# Shaping a nanobody to the surface of MhqR

A glutamate stands on a helix between two arginines, offering its carboxylate to a nearby hydrogen-bond donor. It belongs to our target, the HTH-type transcriptional regulator MhqR from Methylobacterium dankookense, and the binder facing it is a 113-residue nanobody. Every structure and binding effect described here is computed, and none has been measured.

The target sequence, possibly one domain of the protein: MRTWLRLLACSTLIENEIRSRLREQFNSTLPRFDLLAQLDKAEDGLVLSEASKLLMVSAGNVTAVVEKLLASRFITRQQSPSDRRVQIIRITEAGRATFRGMAEAHNRWIEELCADLSDSEVVTLMEHLNRLRSSVQERIAPR

The starting nanobody: QVQLQESGGGLVQAGGSLRLSCAASGNPYLRFLMGWYRQAPGKEREFVAAILLSGGTTYADSVKGRFTISRDNAKNTVYLQMNSLKPEDTAVYYCASGGFSYWGQGTQVTVSS

Here is the predicted structure of the unmutated complex.
């Protein structure tokens, strides 16, 4: 079906452009952006093993992502008080600032990339994408 | 491809005020998020404050309530208003942009007791 190939091409084009702009404008990457997003929502931080699971699909090297964010001082890492083998990571104020900057820029990039679609065309596309997602989810095994 | 020029540093007595400026030029995409770091002698650089192009702000806990970051987008300039200054605020202050990867030369702030 040509619809699938068109969807794949659009997704790939958008992802590649977002990746390029994160590198150029923020010296960052999608996995770093994703981890900061998760930590911004997590008031008490995340256990490092849980953060690794969240990034497993999108990052080839979770250790490298964490080490880069530590070096930039965008996150901190400390032992859990209840289990010294457990590491907890938390976002810093500098990390939160850069995440919020990237999130704001990302919204503007998507608006620009979709600029040729009218508001009604966007609504229709979202309806079709939601139905496609549901159809696929019903037919695949839980992961 | 962004040039950042700080100004406004100097010597001030404790309790006093100072206003830093950072004029930015070059790639406008590197100016979405701008901020200030500082570095005291023998210490690592520390985050002070940041401002989004939209005006949203973030502050380090040590400066909340005393420092105010602002920007004038028409002039491509970011300001740091520093009030109730303390000797521990003594540092070189750096303007930063581009995910805090690009830095100015810095301006010295010295707060005497």
């Amino acid at each position: 079906m040509r619809t699938w190939l068109r969807l794949l091409a659009c997704s790939t084009l958008i992802e590649n452009e977002i990746r390029s702009r994160l590198r150029e404008q923020f010296n960052s990457t999608l996995p770093r952006f994703d981890l900061l997003a998760q930590l911004d929502k997590a008031e008490d931080g995340l256990v490092l093993s849980e953060a690794s699971k969240l990034l497993m699909v999108s990052a080839g090297n979770v250790t490298a992502v964490v080490e880069k964010l530590l070096a930039s001082r965008f996150i901190t890492r400390q032992q859990s008080p209840s289990d010294r083998r457990v590491q907890i990571i938390r976002i810093t104020e500098a990390g939160r600032a850069t995440f919020r900057g990237m999130a704001e820029a990302h919204n503007r990039w998507i608006e620009e990339l979709c600029a040729d679609l009218s508001d009604s065309e966007v609504v229709t596309l979202m309806e079709h994408l939601n139905r496609l997602r549901s159809s696929v989810q019903e037919r695949i095994a839980p992961r | 491809q962004v040039q950042l020029q700080e100004s406004g540093g100097g010597l001030v007595q404790a309790g006093g005020s100072l206003r830093l400026s950072c004029a930015a030029s070059g790639n406008p995409y590197l100016r979405f998020l701008m901020g200030w770091y500082r570095q005291a002698p023998g210490k690592e650089r520390e985050f002070v404050a940041a401002i989004l192009l939209s005006g949203g702000t973030t502050y380090a806990d040590s400066v909340k309530g005393r420092f105010t970051i602002s920007r004038d987008n028409a002039k491509n300039t970011v300001y740091l208003q520093m009030n109730s200054l303390k000797p521990e605020d003594t540092a070189v202050y750096y303007c930063a942009s581009g995910g805090f990867s690009y830095w100015g030369q810095g301006t010295q702030v010295t707060v005497s007791s």

Residues are numbered sequentially along each chain, without an antibody numbering scheme. The glutamate is the target's E104, and its helix also carries E93, A94, A97, T98, R100, G101 and R108. The site extends to E24, Q25 and F26 on another helix, and to the loop residues N27, R73 and F74.

Every mutation is in the binder. Each trial is made on the baseline, the best design so far, and judged against it.

## Trial 1: S54G

In CDR2, the binder's S54 hydrogen-bonds to the target's E104. What happens when glycine takes its place?

Result: The variant is less likely to bind, by the model, and the baseline stays. No reliable bound arrangement emerges, so new contacts cannot be read. Glycine lacks a hydroxyl and loosens the backbone, and either could cost the loop its hold on the carboxylate.

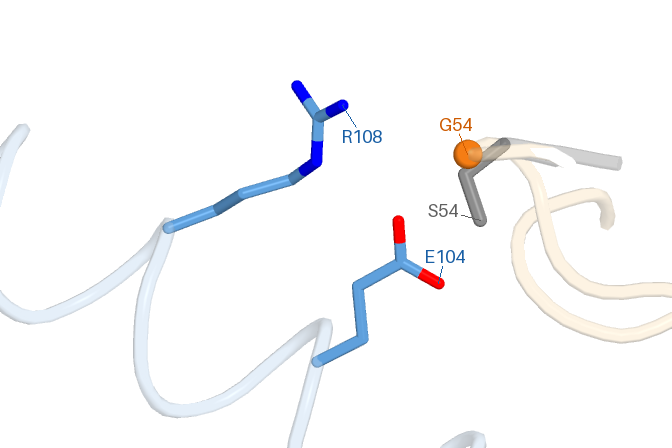
S54G near the target's E104 and R108, with the old side chain gray, the new one orange and target residues blue. Throughout, dashed lines are the polar contacts of just the one model drawn; the text goes by what most predictions agree on, which may be fewer bonds.

## Trial 2: L33F

The binder's L33, in CDR1, rests against the target's A97 and T98. How does an aromatic ring fare in the same place?

Result: L33F comes out behind in the prediction and is dropped. The model cannot place this variant with confidence. Phenylalanine is as hydrophobic as leucine but larger and more rigid, which suggests a problem of shape.

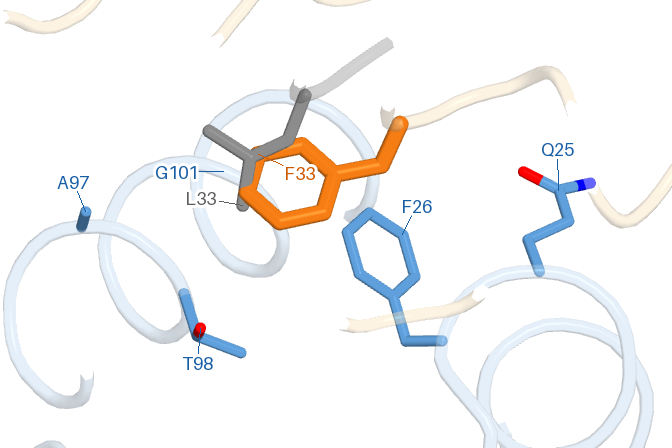
L33F with the target's Q25, F26, A97, T98 and G101.

## Trial 3: L30E

Also in CDR1, L30 lies against the target's Q25. What does a negative charge do here?

Result: The mutation is computed to be unfavorable, leaving the baseline as it is. Its position on the target is uncertain. Glutamate gives up some of leucine's nonpolar surface and may also be repelled by the target's nearby E24.

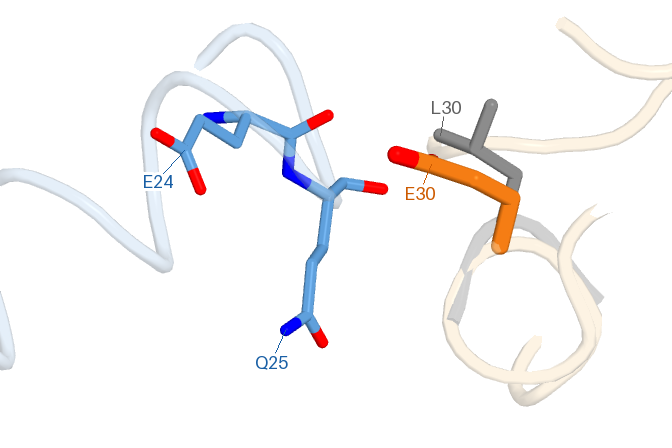
L30E, laid onto the earlier design's pose, beside the target's E24 and Q25.

## Trial 4: S54K

The binder's S54 reaches the target's E104 with a short, neutral side chain. How does a long, positively charged lysine compare?

Result: By the model, S54K is less likely to bind, and it is set aside. No dependable complex is predicted. Opposite charges need suitable geometry to pair, and the target's R108 is close enough that it might repel lysine. Taken with the glycine trial, this suggests that serine's short hydroxyl suits the spot.

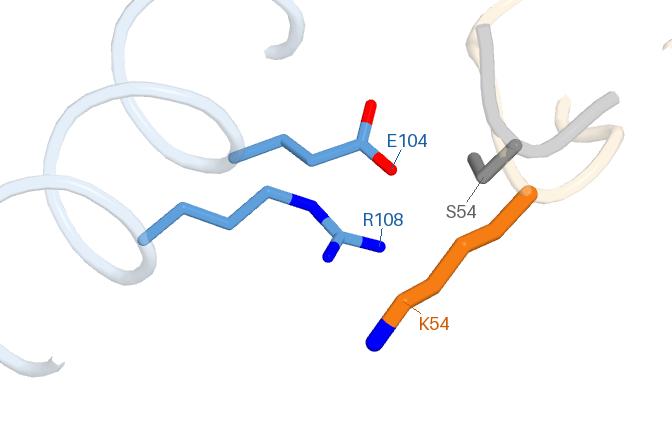
S54K beside the target's E104 and R108.

## Trial 5: L52T

L52, in CDR2, leans on the target's R100. What follows from exchanging it for a smaller, polar threonine?

Result: L52T comes out far ahead in the prediction and becomes the baseline. T52 hydrogen-bonds to the target's E104, and the backbone of the binder's S54 gains a hydrogen bond to the same residue. A carboxylate can accept from several donors at once, so the likely gain is a loop that gathers around E104. Leucine's side chain has no donor to offer.

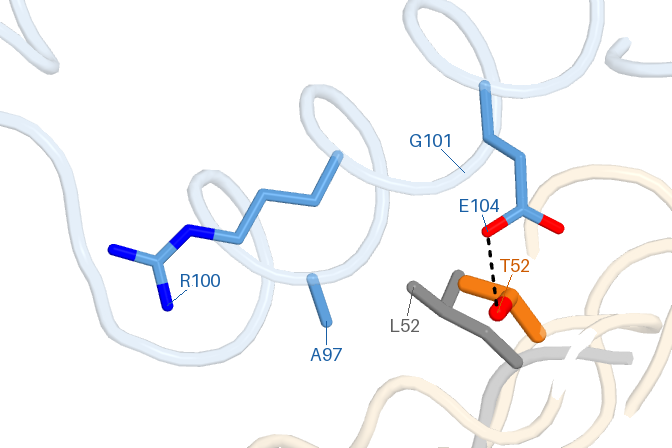
L52T with the target's A97, R100, G101 and E104.

## Trial 6: G98E

In CDR3, the binder's G98 only grazes the target's Q25, F26 and N27. What happens when this position acquires a glutamate side chain?

Result: The change is computed to be strongly unfavorable and is discarded. The model finds no convincing way to seat the binder. Glycine may be what lets the loop approach so closely, whereas glutamate needs both room and a partner for its charge.

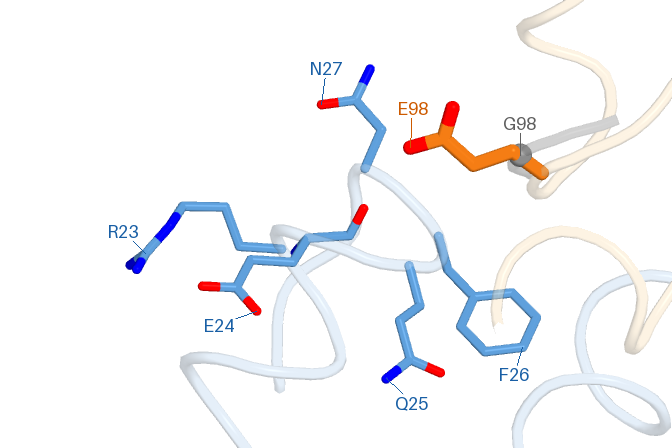
G98E near the target's R23, E24, Q25, F26 and N27.

## Trial 7: T58I

In the baseline, T58 of CDR2 touches the target's A97. Isoleucine shares threonine's branch near the backbone but has no hydroxyl. Does the difference matter?

Result: The two designs come out about level in the prediction, so T58 stays. I58 contacts the target's E93, R96 and A97. Elsewhere, the binder's L53 gains a backbone hydrogen bond to E104, while its F32 loses touch with R108. These shifts may cancel, and the hydroxyl appears dispensable.

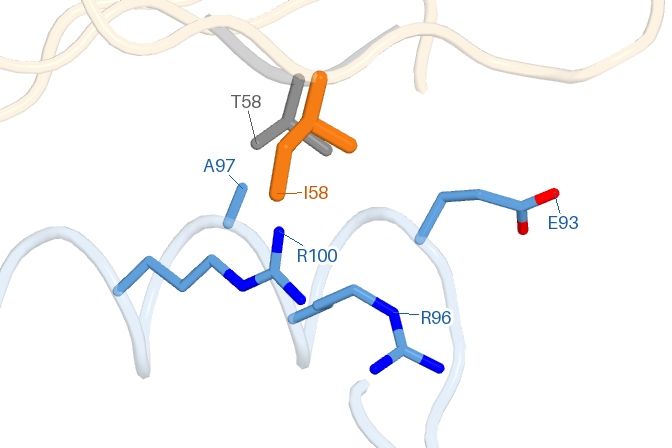
T58I with the target's E93, R96, A97 and R100.

## Trial 8: A50R

The binder's A50, in CDR2, makes only faint contact with the target's A97. What does the long side chain of arginine do from here?

Result: A50R is much less likely to bind, by the model, and is not kept. No trustworthy placement is found. Alanine sits under the target's helix, where arginine probably has too little space and would have to bury its charge.

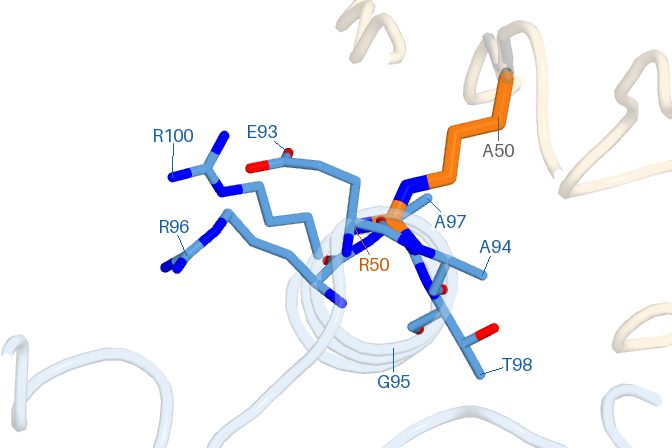
A50R, laid onto the earlier design's pose, with the target's E93, A94, G95, R96, A97, T98 and R100.

## Trial 9: F100M

The ring of F100, in CDR3, lies against the target's F74 and A97. How does flexible, nonpolar methionine compare?

Result: F100M falls behind in the prediction, and phenylalanine remains. M100 merely brushes the target's T98, although the binder's L33 picks up a contact with G101. A broad, flat ring seems to span F74 and A97 in a way that a slender chain does not.

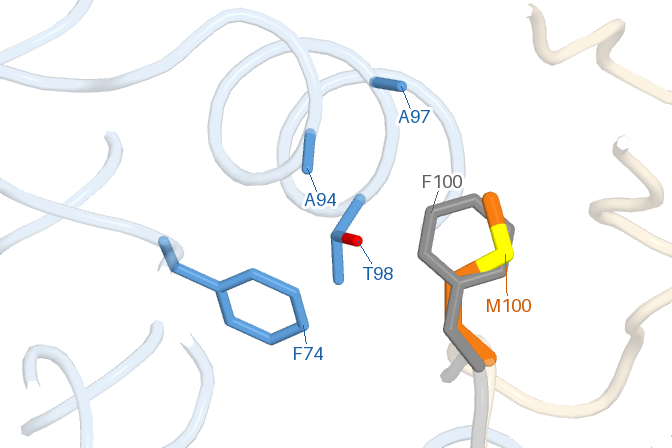
F100M with the target's F74, A94, A97 and T98.

## Trial 10: L33E

The binder's L33 still contacts the target's A97 and T98. What if a charged glutamate occupies this position?

Result: This mutation is computed to be highly unfavorable, so the baseline holds. The bound arrangement is again unresolved. Shielding a carboxylate from water is costly without a compensating partner, and this largely nonpolar patch offers no obvious one. Together with the phenylalanine trial, it suggests that both leucine's shape and its hydrophobicity count.

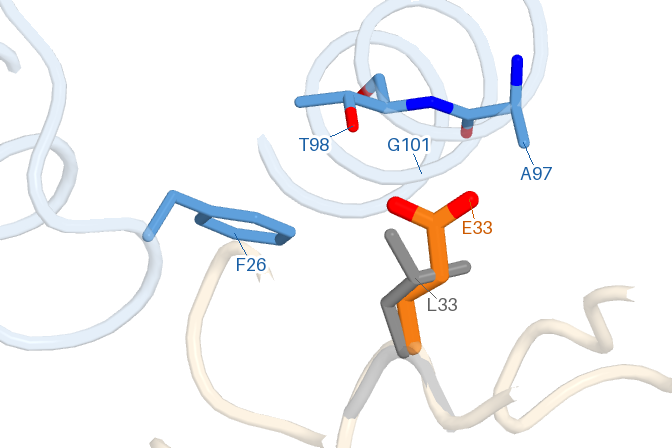
L33E, laid onto the earlier design's pose, with the target's F26, A97, T98 and G101.

## Trial 11: Y29T

Y29, in CDR1, rests on the target's Q25. What changes when the large tyrosine becomes a small threonine?

Result: The mutation is computed to be roughly neutral and is not carried forward. T29 still touches Q25. That contact evidently can be made without an aromatic ring.

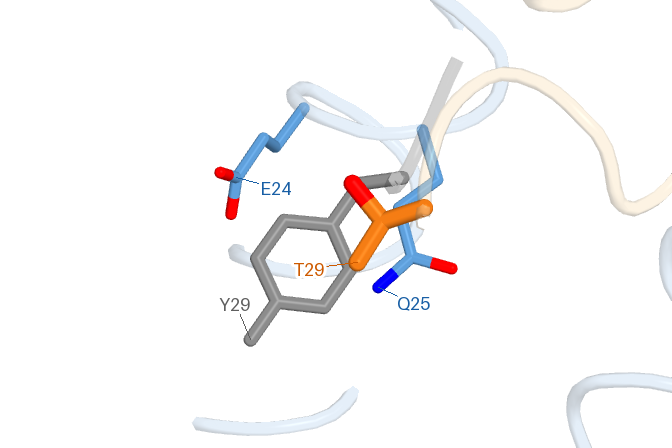
Y29T beside the target's E24 and Q25.

## Trial 12: F32V

In the baseline, F32 of CDR1 spreads across the target's F26, E104, A105 and R108. How does a compact valine fare instead?

Result: F32V is more likely to bind, by the model, and joins L52T in the baseline. V32 keeps only the contact with F26. Meanwhile, the binder's L53 gains a backbone hydrogen bond to E104 and settles against R108. The ring may have been crowding CDR2's approach to E104, so a side chain that touches less can allow a better fit overall.

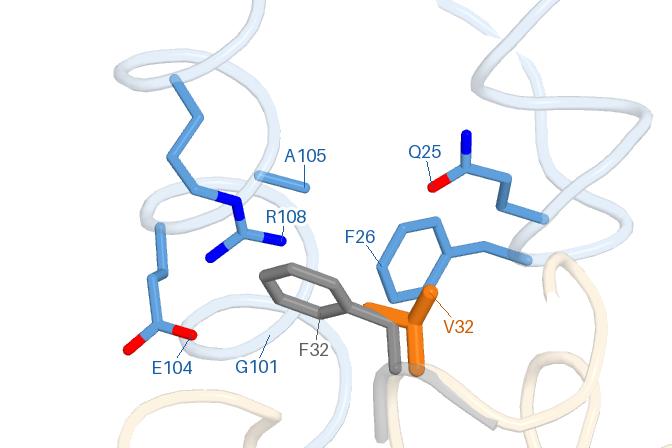
F32V with the target's Q25, F26, G101, E104, A105 and R108.

## Trial 13: Y29R

The binder's Y29 continues to lie against the target's Q25. What does arginine make of this position?

Result: Y29R is computed to be favorable, and the baseline becomes Y29R/F32V/L52T. R29 keeps the Q25 contact, extends to the target's E24 and forms a salt bridge with it. Since tyrosine and threonine both touch Q25 and fare alike, the added charge pair is the likely source of the gain.

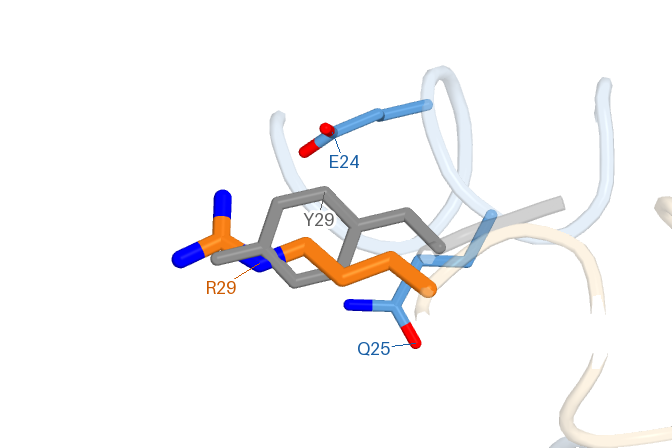
Y29R beside the target's E24 and Q25.

## Trial 14: T58P

The binder's T58 now contacts the target's E93 and A97. What is the effect of proline, whose side chain closes back onto the backbone?

Result: T58P comes out far behind in the prediction and is rejected. P58 retains A97 but loses E93. The binder's D61 gains a backbone hydrogen bond to E93, and its S101 gains contact with the target's N27. The contacts alone hardly explain so large a drop. As isoleucine is tolerated, proline's constrained backbone and missing amide hydrogen are plausible causes.

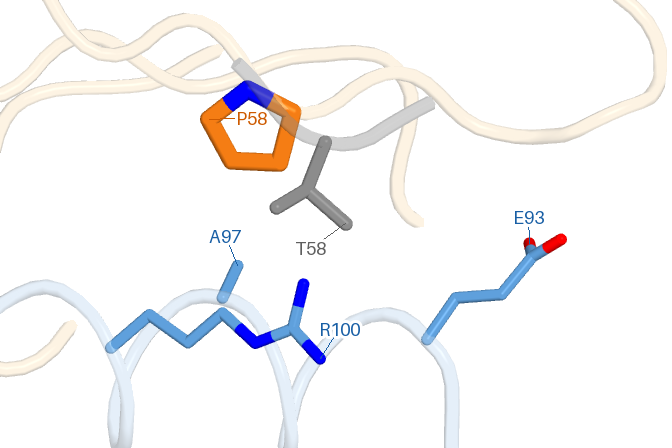
T58P with the target's E93, A97 and R100.

## Trial 15: T57A

T57, in CDR2, has no lasting contact with the target. Does trimming it to alanine make a difference?

Result: By the model, the variant is about as likely to bind as the baseline, which is retained. A57 makes no consistent contact either, as expected for a side chain outside the interface.

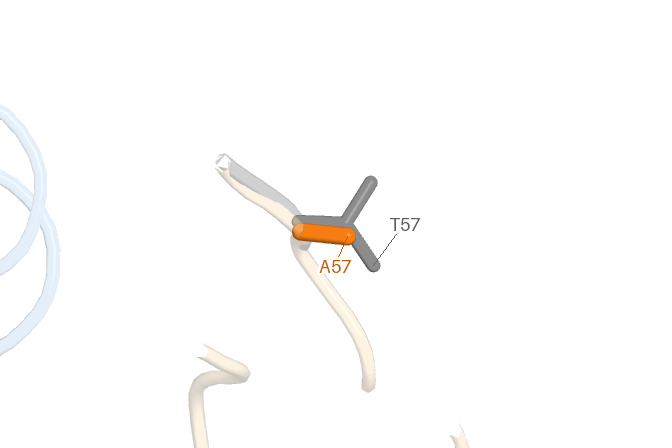
T57A, with no target residue close enough to be drawn.

## Trial 16: L33F

With Y29R/F32V/L52T in place, the binder's L33 touches the target's F26, A97 and T98. How does phenylalanine fare in these altered surroundings?

Result: It is again computed to be unfavorable, and leucine stays. F33 keeps those contacts and adds the target's G101. The binder's D61 gains a backbone hydrogen bond to E93, and S101 gains contact with N27. However, L30 leaves the target's Q25, and L53 and S54 lose their backbone hydrogen bonds to E104. The larger ring probably shifts the binder, gaining local contact at the expense of its grip on the glutamate.

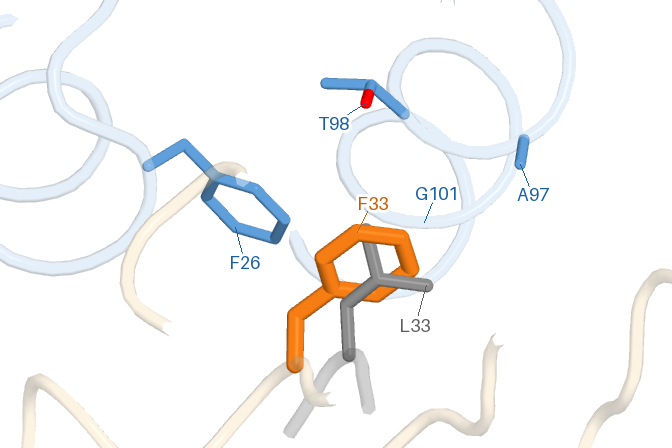
L33F with the target's F26, A97, T98 and G101.

## Trial 17: L53R

The binder's L53, in CDR2, hydrogen-bonds to the target's E104 through its backbone. What happens when its side chain becomes arginine?

Result: L53R trails the baseline in the prediction and is left out. R53 only skims E104, while the binder's L30 and T58 lose their contacts with Q25 and E93, respectively. Repulsion from the target's R108 may displace the loop. Even a bond made by the backbone can depend on the side chain attached to it.

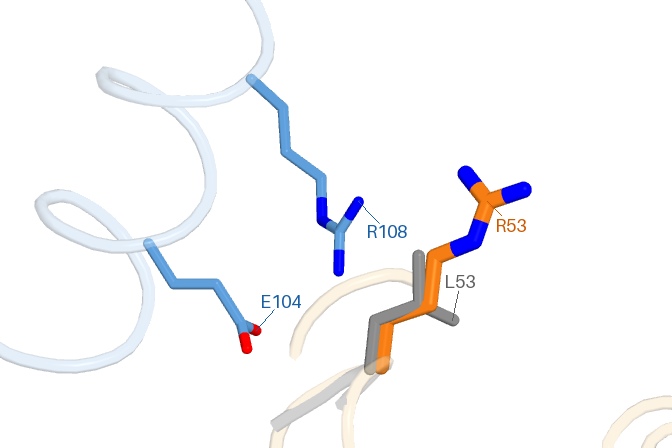
L53R beside the target's E104 and R108.

## Trial 18: G99V

In CDR3, G99 sits in light contact with the target's Q25, F26, F74 and T98. What does a branched, nonpolar valine do among them?

Result: The model makes G99V far less likely to bind, and the baseline is unchanged. V99 does press against F26 and F74, but the binder's L30 loses Q25, L33 loses F26, and T58 loses E93. Valine may act as a wedge, or prevent a backbone bend that glycine allows.

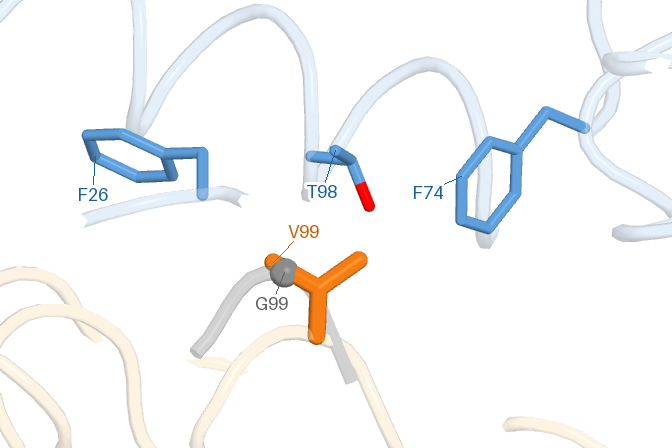
G99V with the target's F26, F74 and T98.

## The resulting design

The best design overall is Y29R/F32V/L52T. It comes out far ahead of the starting nanobody in the prediction, and its interface is modelled with confidence.

Its sequence: QVQLQESGGGLVQAGGSLRLSCAASGNPRLRVLMGWYRQAPGKEREFVAAITLSGGTTYADSVKGRFTISRDNAKNTVYLQMNSLKPEDTAVYYCASGGFSYWGQGTQVTVSS

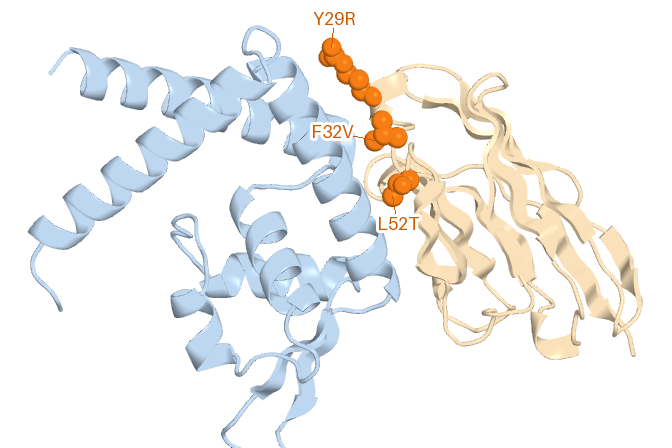
The whole final complex, with the target pale blue, the binder pale orange and the side chains that differ from the start as orange spheres.

## What this target wants from a binder

The predictions favor surrounding the target's E104 with neutral hydrogen-bond donors: the short side chains of the binder's T52 and S54, and the backbones of L53 and S54. A small nonpolar residue at binder position 32 appears to leave room for this arrangement. At position 29, arginine is favored, pairing with the target's E24 while touching Q25.

The nonpolar part of the site favors a close match in shape. Leucine at binder position 33 fits the target's F26, A97 and T98, phenylalanine at 100 spans F74 and A97, and leucine at 30 rests on Q25. Position 58 accepts threonine or isoleucine, and 57 tolerates alanine.

The binder's E44 also forms a salt bridge with the target's R73, F47 lies against E93, A94 and A97, and S101 hydrogen-bonds to N27. Its D61 sits near the like-charged E93. None of these binder positions is varied, so their contributions remain open.

The predictions disfavor glutamate at binder positions 30 and 33, an aromatic ring at 33, methionine at 100, proline at 58, and glycine at 54. They also disfavor arginine at 53 and lysine at 54, despite the acidic residue nearby. Above all, they favor keeping A50, G98 and G99 small, where the binder passes close to the target and each larger side chain tried brings a heavy predicted loss.